Q: The target is the N-terminal methionine N(alpha)-acetyltransferase NatC from Fungi, an enzyme that acetylates the starting ends of proteins; the sequence may be only one domain of it.
Target sequence: MTDTDAKVVIDENAIVKKDDQTNISYIRYQCEAQLKSLIKLIENDLSEPYSIYTYRYFIHQWPNLCFLAMDGDECVGVIICKLDSHKDRLRGYIAMLAVAKDYRKRRIGSTLVKLAIDEMKANDADEIVLETELTNVGALSLYHRLGFIRDKRLFRYYLNGVDAFRLKLFPKTMTESHRAS
The binder is a 92-residue minibinder.
Starting binder sequence: RLIVVMDFAPRRLRERYAAPKRRIEELVRAGDHDGAAAVVREVAADLRARDDDDWLAAIVLAFRETPTPDGSRFELLARSGGDGTWEFDVPR

Backbone model:
């Protein structure tokens, strides 16, 4: 029983991408059995995670915006998002991105973000927003390469006193603005 | 039972809603779940009325949890992300 706590049962119909170079499969979230594994990954990765009830809220409301990176039966990466209407705009939000330490530098993070971006674009998102620590150079580089721009520096945003950058992607404008220059 | 979530990534939102949080805790201790849910809805409405982006990072929820033979049933009573109610089951 102890070995199954970290493993997730894969429904082959849930697989949205396979990376033959890294042997990583990417799946959509499907069921509560997957939740325990992804929360364990998140809690190991972040100093200030949301509560489990918050993650359940995201996942039950927007299951199609939650993707898991799988090495066989082991969940090694997760992204959790929402897509919500506010002030006549449809706003995507990347609430969580976590990749197991031993699996970093295999493009898992960028692949998860691309999958989330593609799904939010397919659902007509006007913008996609996130915050990350000012000091997280790796995340800042990843998001910059994917077309995110720095929207605002947020002073002492986190409880540990670290500033954040709020980053935004404009899926509709990004395509058109490059043509118009 | 009533479960209330007030997850705020922004430090300034934690400070802004500290008083409503205490009010919710008092109502829950008094067993006034309808009153607590009403305060949660007020906080959620205040968050959605903001002109900045901070509401995206803030989650305010109220659930009613009811035991079932196989686990628990959760009924969403209030949320910051929009309108509507729904239920879901969590297995043991």
């Amino acid at each position: 029983m102890t070995d199954t706590d970290a493993k997730v049962v894969i429904d082959e119909n849930a697989i949205v991408k396979k990376d033959d170079q890294t042997n990583i499969s990417y799946i959509r979230y499907q069921c509560e059995a997957q939740l325990k594994s992804l929360i364990k990954l998140i809690e190991n990765d972040l100093s200030e995670p949301y509560s489990i009830y918050t993650y359940r809220y995201f996942i039950h409301q927007w299951p199609n915006l939650c993707f898991l990176a799988m090495d066989g039966d082991e969940c090694v990466g997760v992204i959790i998002c929402k897509l919500d209407s506010h002030k006549d705009r449809l706003r995507g939000y990347i609430a969580m991105l976590a990749v197991a330490k031993d699996y970093r530098k295999r493009r898992i993070g960028s692949t998860l973000v691309k999958l989330a971006i593609d799904e939010m674009k397919a659902n007509d998102a006007d913008e996609i927003v996130l915050e990350t620590e000012l000091t997280n150079v790796g995340a800042l580089s990843l998001y910059h390469r994917l077309g995110f721009i720095r929207d605002k520096r947020l002073f002492r945003y986190y409880l540990n006193g670290v500033d954040a950058f709020r980053l935004k992607l404009f899926p509709k404008t990004m395509t058109e603005s490059h043509r118009a220059s | 039972r009533l479960i209330v979530v007030m997850d705020f990534a922004p430090r300034r939102l934690r400070e802004r809603y500290a008083a409503p949080k205490r009010r919710i805790e008092e109502l829950v201790r008094a067993g006034d779940h309808d009153g607590a849910a009403a305060v949660v809805r007020e906080v959620a409405a205040d968050l959605r009325a903001r002109d900045d982006d901070d509401w995206l990072a803030a989650i305010v929820l109220a659930f009613r949890e009811t035991p079932t033979p196989d686990g628990s049933r959760f009924e969403l009573l209030a949320r910051s992300g929009g309108d509507g109610t729904w239920e879901f089951d969590v297995p043991r």
Where does it sit?

A: Every structure and every verdict here is computed; no binding has been measured. In the starting model, the binder covers a mixed surface. One side is aromatic, with the target's Tyr53, Tyr57 and Phe58 on a helix and Tyr50 just before it. The other side is rich in positive charge, with target residues Lys82, Lys87, Arg91 and Arg166, though Glu131 sits among them. The binder's strands, including Ile3, Val5, Ile59 and Arg79, lie against the aromatic side. Its loop from Arg50 to Ala57 reaches the charged side, and its first helix runs near the target's Tyr157 and Leu159.

Q: Take P10D first. Pro10 is in the loop before the binder's first helix, resting on the target's Tyr157. What does the replacement do?

A: It is predicted to bind better, so P10D joins the running best. Asp10 still rests on Tyr157, so the direct contact hardly changes. Elsewhere, binder Phe63 now reaches target Tyr53 and Leu76 reaches Tyr57, while binder Asp51 loses its salt bridge with Lys87. These contacts don't clearly explain the gain.

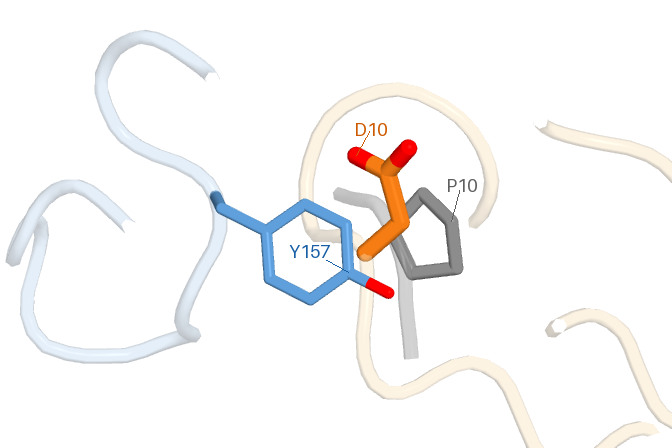
P10D beside the target's Tyr157, with the old side chain in gray, the new one in orange and the target in blue. Only one of the repeated predictions is pictured each time, with dashes for its possible hydrogen bonds; the text follows the consensus of the predictions, so the two can differ.

Q: Next, a double mutant: A9K with L56D. Ala9 touches Tyr157, and Leu56 lies in the charged-side loop against the target's Arg91, Tyr93 and Val129.

A: Together the two replacements are expected to help, and both are carried forward. Lys9 keeps the Tyr157 contact, adds Tyr50 and hydrogen-bonds to the backbone of Ala95. Asp56 gives up the packing on Arg91 and Val129 but forms salt bridges with Arg91 and Arg166, despite lying near the like-charged Glu131. An acid plausibly suits this positive patch better than a greasy side chain, but the pair was tried together, so neither replacement can claim the gain.

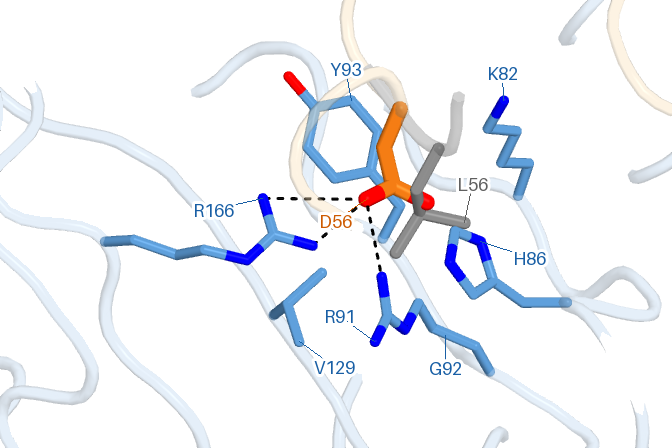
L56D near the target's Lys82, Arg91, Tyr93 and Arg166.

Q: What about D89Y? Asp89 is on the binder's fourth strand, at the edge of the target's His60.

A: No real change is predicted, so the running best keeps Asp89. Both the acid and the aromatic ring only graze His60. A side chain with so little to touch probably has little influence.

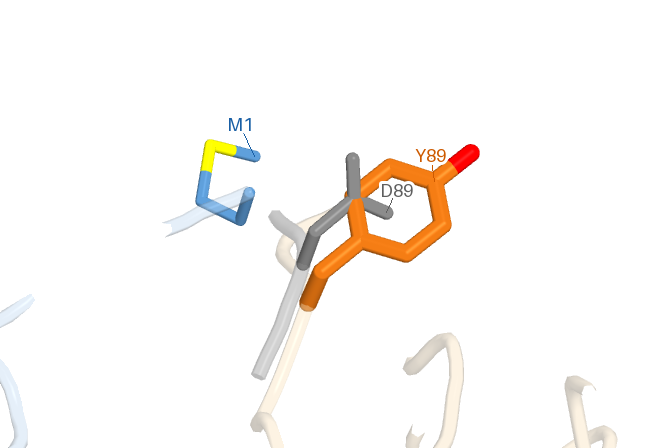
D89Y, with the target's Met1 drawn.

Q: Then I59N. Ile59 is on the second strand, packed against the target's Thr54 and Phe58.

A: This mutant is expected to bind about as well as the running best, which stays as it is. Asn59 keeps contact with both Thr54 and Phe58. The similar size of the two side chains may be why the swap from nonpolar to polar is tolerated.

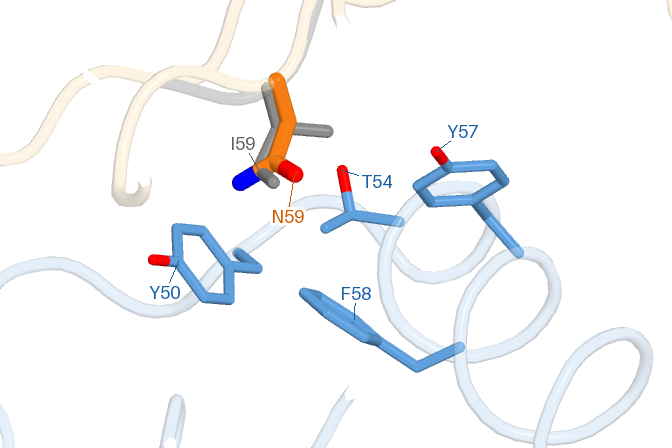
I59N near the target's Tyr50, Thr54, Tyr57 and Phe58.

Q: Another double: K9D with R79V. Lys9 touches Tyr50 and Tyr157, while Arg79, on the third strand, sits on Tyr57 and forms a salt bridge with Asp84.

A: The pair is predicted to bind much worse, and neither replacement is kept. Asp9 still touches both tyrosines and hydrogen-bonds to Tyr50, but the bond to the Ala95 backbone is gone. Val79 still packs on Tyr57 but loses both the hydrogen bond to it and the salt bridge with Asp84. Losing those polar contacts may be costly, though this mutant alone can't divide the blame.

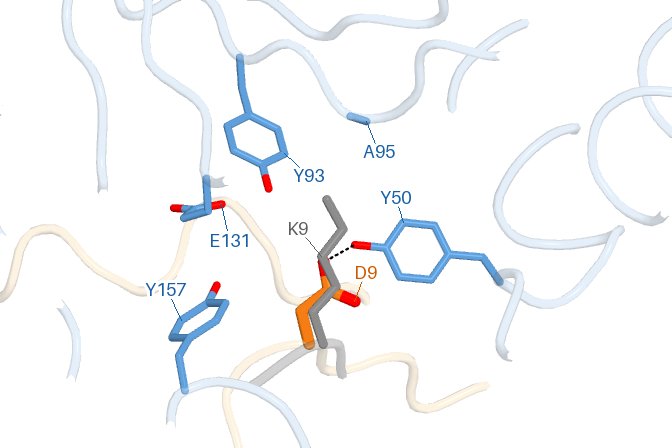
K9D near the target's Tyr50, Tyr93, Ala95, Glu131 and Tyr157.

Q: And D54N with F74E? Asp54 lies against the target's Leu154 and Arg166, and Phe74 packs on Tyr53.

A: The double mutant is expected to hurt, so it is dropped. Asn54 gains hydrogen bonds to Glu131 and Arg166. Glu74 exchanges its packing on Tyr53 for a salt bridge with Arg56. Putting a charge where an aromatic ring met Tyr53 may be part of the cost, but the two replacements are not separated.

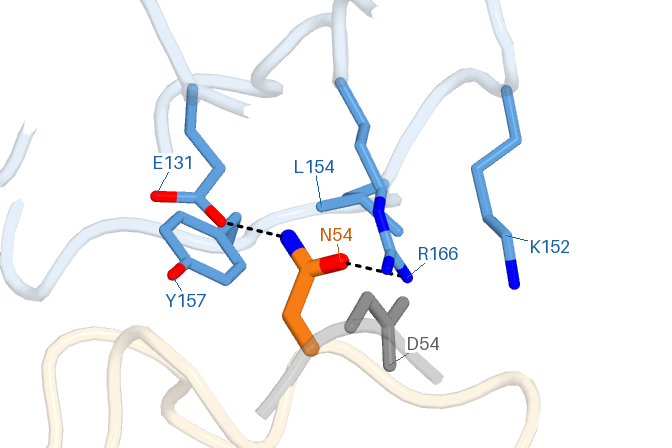
D54N near the target's Glu131, Lys152, Leu154, Tyr157 and Arg166.

Q: I3F keeps the side chain nonpolar but makes it larger. Ile3 is on the first strand, against Tyr53.

A: It is predicted to bind worse, and Ile3 stays. Phe3 still packs on Tyr53, while binder Val90 loses its contact with Glu32 across the interface. The bulkier ring may simply fit less well here.

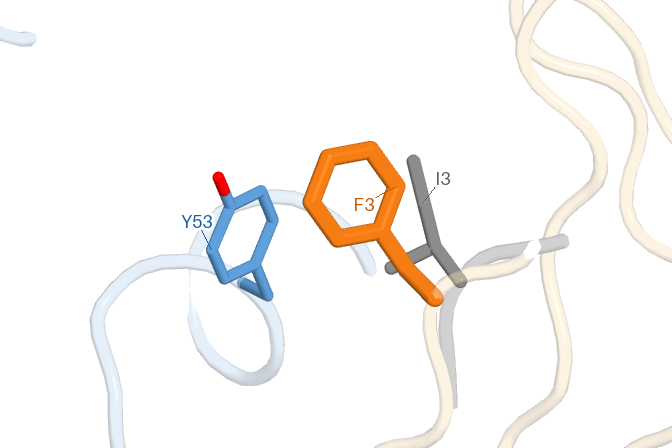
I3F against the target's Tyr53.

Q: How does G81P fare? Gly81 is in the loop between the third and fourth strands, skimming the target's Asp84 and Ser85.

A: This replacement is expected to hurt, and the running best keeps glycine. Pro81 has equally faint contact, now with Lys82 and Asp84. Binder Asp53 loses its salt bridge with Lys152. Proline is stiffer than glycine, so the loop may settle less easily, but the contacts don't prove that.

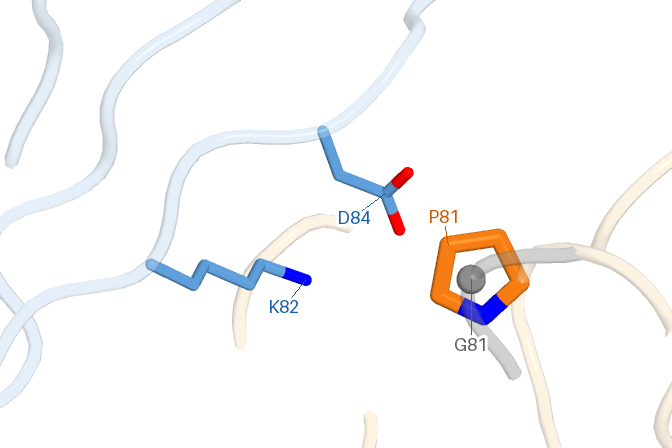
G81P near the target's Lys82 and Asp84.

Q: Now D7R with R14H. Asp7 hydrogen-bonds to Thr54 and the backbone of Ser51; Arg14, on the first helix, forms a salt bridge with Glu48 and packs on Leu159.

A: The prediction is worse binding, and both original residues stay. Arg7 turns to Glu48, forming a salt bridge, but gives up the bonds to Ser51 and Thr54. His14 has no lasting contact with the target. The new charge pair at position 7 seemingly doesn't make up for everything lost, though the share of each replacement is unknown.

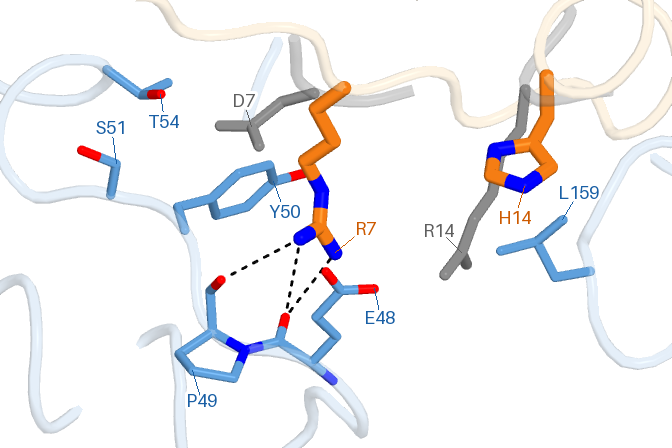
D7R and R14H near the target's Glu48, Tyr50, Ser51, Thr54 and Leu159.

Q: D83S is in the same loop as Gly81, but Asp83 has no steady contact with the target.

A: It is expected to help, and Ser83 enters the running best. Serine makes no steady contact either. Elsewhere, binder Asp54 gains a salt bridge with Lys152 and Ala57 packs on Tyr93, while Asp53 loses one with Lys168. Nothing at position 83 itself explains the improvement.

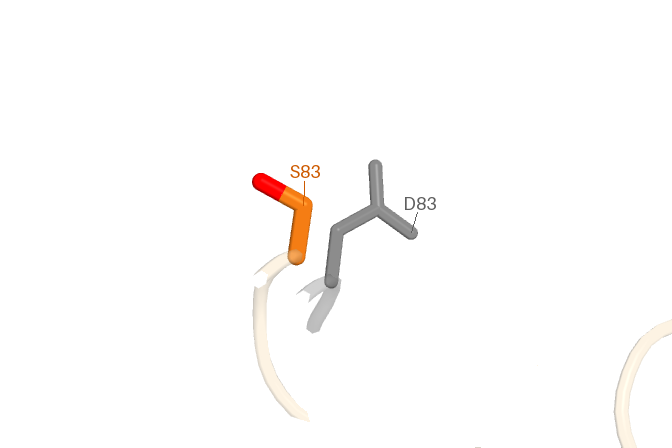
D83S, with no target residue close enough to be drawn.

Q: Two residues along is T85S, also without steady contact.

A: The mutant is predicted to bind about equally well, so Thr85 remains. Ser85 is just as detached from the target. This is a small change between two similar polar side chains, which fits the flat result.

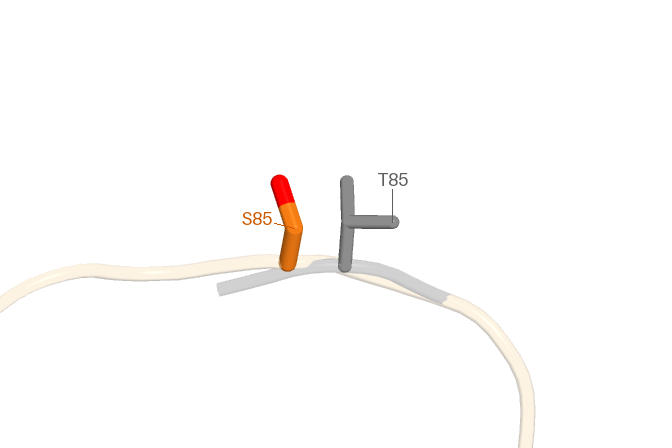
T85S, with no target residue close enough to be drawn.

Q: Back to position 59, this time with I59Y. In the running best, Ile59 touches Tyr50, Thr54 and Phe58.

A: It is predicted to bind much worse, and Ile59 stays. Tyr59 keeps all those contacts and adds packing and a hydrogen bond to Lys82, yet binder Asp53 loses its salt bridge with Lys152. Since asparagine was tolerated here, bulk is a likelier problem than polarity.

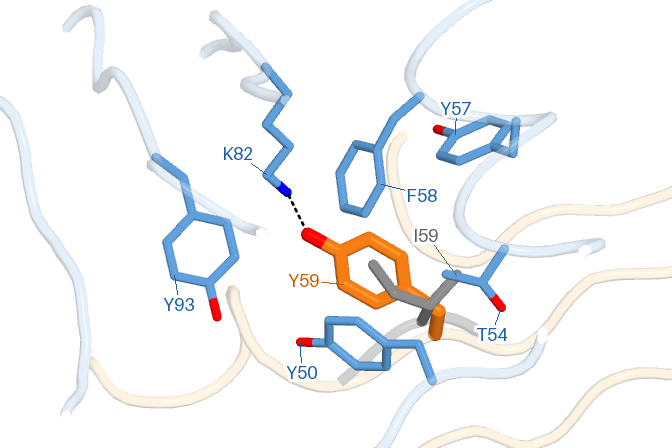
I59Y near the target's Tyr50, Thr54, Phe58 and Lys82.

Q: D51F puts an aromatic ring in the charged-side loop, where Asp51 lies at the edge of Lys87.

A: This one is expected to hurt, and it goes no further. Phe51 finds no steady partner on the target. Binder Asp52 picks up a salt bridge with Lys87, but Asp7 loses its bond to the Ser51 side chain. A large nonpolar ring with nothing to pack on is a plausible liability.

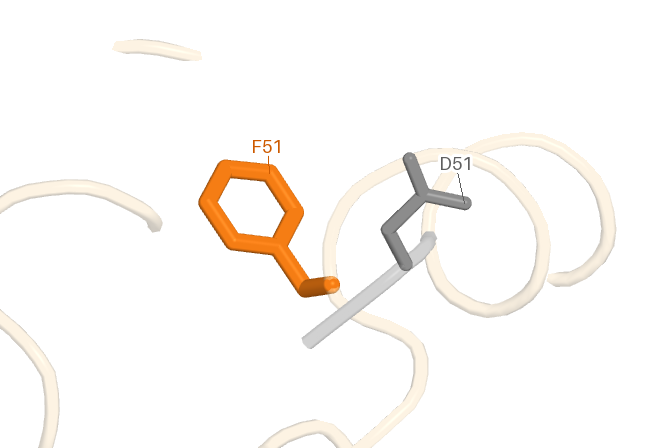
D51F, with the old binder laid onto the new pose and no target residue close enough to be drawn.

Q: What of V90D? Val90 is on the fourth strand, packed on the target's Glu32 and Arg56.

A: Weaker binding is predicted, so valine is kept. Asp90 forms a salt bridge with Arg56 but sits close to Glu32, which carries the same charge. That repulsion, along with the lost packing, may outweigh the new pair.

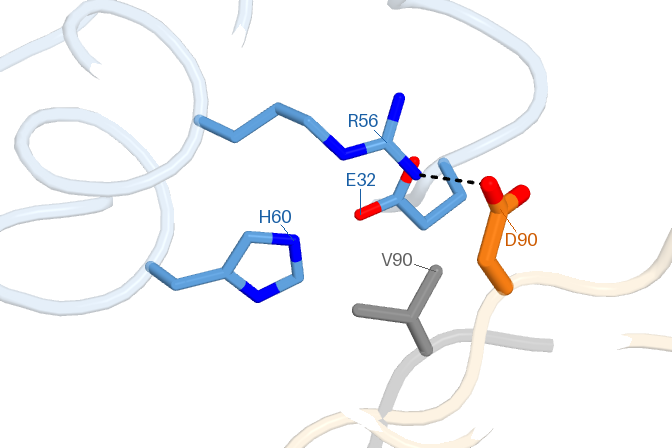
V90D near the target's Glu32, Arg56 and His60.

Q: D56E keeps the charge and lengthens the side chain. Asp56 has salt bridges with Arg91 and Arg166.

A: Even so, it is predicted to bind worse, and Asp56 stays. Glu56 holds Arg91 and gains a hydrogen bond to His86, but loses the salt bridge with Arg166 and its own backbone's bond to Lys82. The shorter acid seems to fit better between the two arginines.

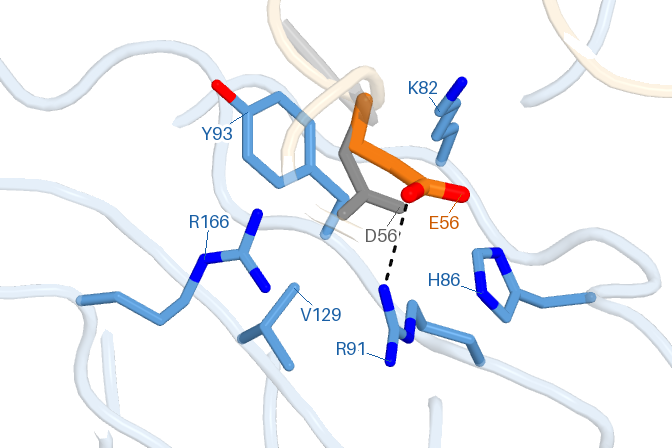
D56E near the target's Lys82, His86, Arg91, Tyr93 and Arg166.

Q: And R79I, which changes Arg79 on its own?

A: It is expected to hurt badly, and Arg79 stays. Ile79 still packs on Tyr57, but the hydrogen bond to Tyr57 and the salt bridge with Asp84 both vanish. Valine left the same gap in the earlier double mutant, so packing alone probably can't replace arginine's polar contacts.

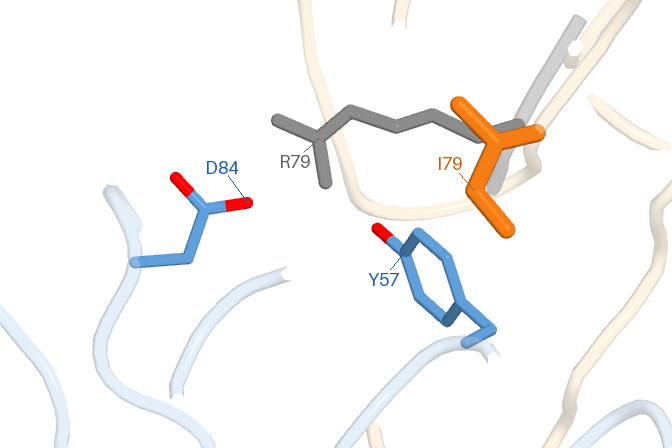
R79I near the target's Tyr57 and Asp84.

Q: Which design stands at the end?

A: The running best after D83S, which carries A9K, P10D, L56D and D83S. It is predicted to bind much better than the starting design.
Final binder sequence: RLIVVMDFKDRRLRERYAAPKRRIEELVRAGDHDGAAAVVREVAADLRARDDDDWDAAIVLAFRETPTPDGSRFELLARSGGSGTWEFDVPR

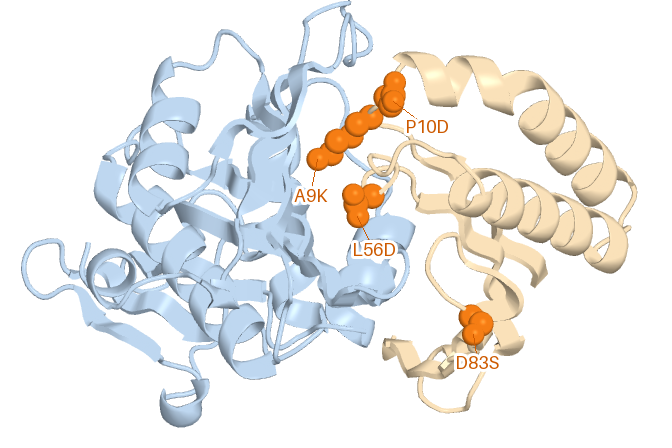
The whole final complex, with the target in pale blue, the binder in pale orange and the side chains that differ from the start as orange spheres.

Q: So what does this target want from a binder?

A: The predictions favor a binder that treats the two sides differently. Against the aromatic side, position 79 needs arginine, which can both pack on Tyr57 and pair with Asp84; valine and isoleucine only pack. Position 3 favors isoleucine over the larger phenylalanine on Tyr53. Position 59 accepts isoleucine or asparagine but not bulky tyrosine. Position 90 favors a nonpolar valine, because an acid there meets Glu32.

On the positive side, position 56 favors aspartate, short enough to pair with both Arg91 and Arg166. Avoid lengthening it to glutamate, and avoid a bare aromatic ring at position 51.

Some lessons are less certain. Asp7 with Arg14, and Asp54 with Phe74, are best left alone, but each pair was changed together. Lys9 arrived in a helpful pair and was lost in a harmful one, so its own worth is unsettled. Asp10 and Ser83 are favored without a clear reason from the contacts, as is Gly81 over proline. Positions 85 and 89, which hardly meet the target, tolerated the one change tried at each.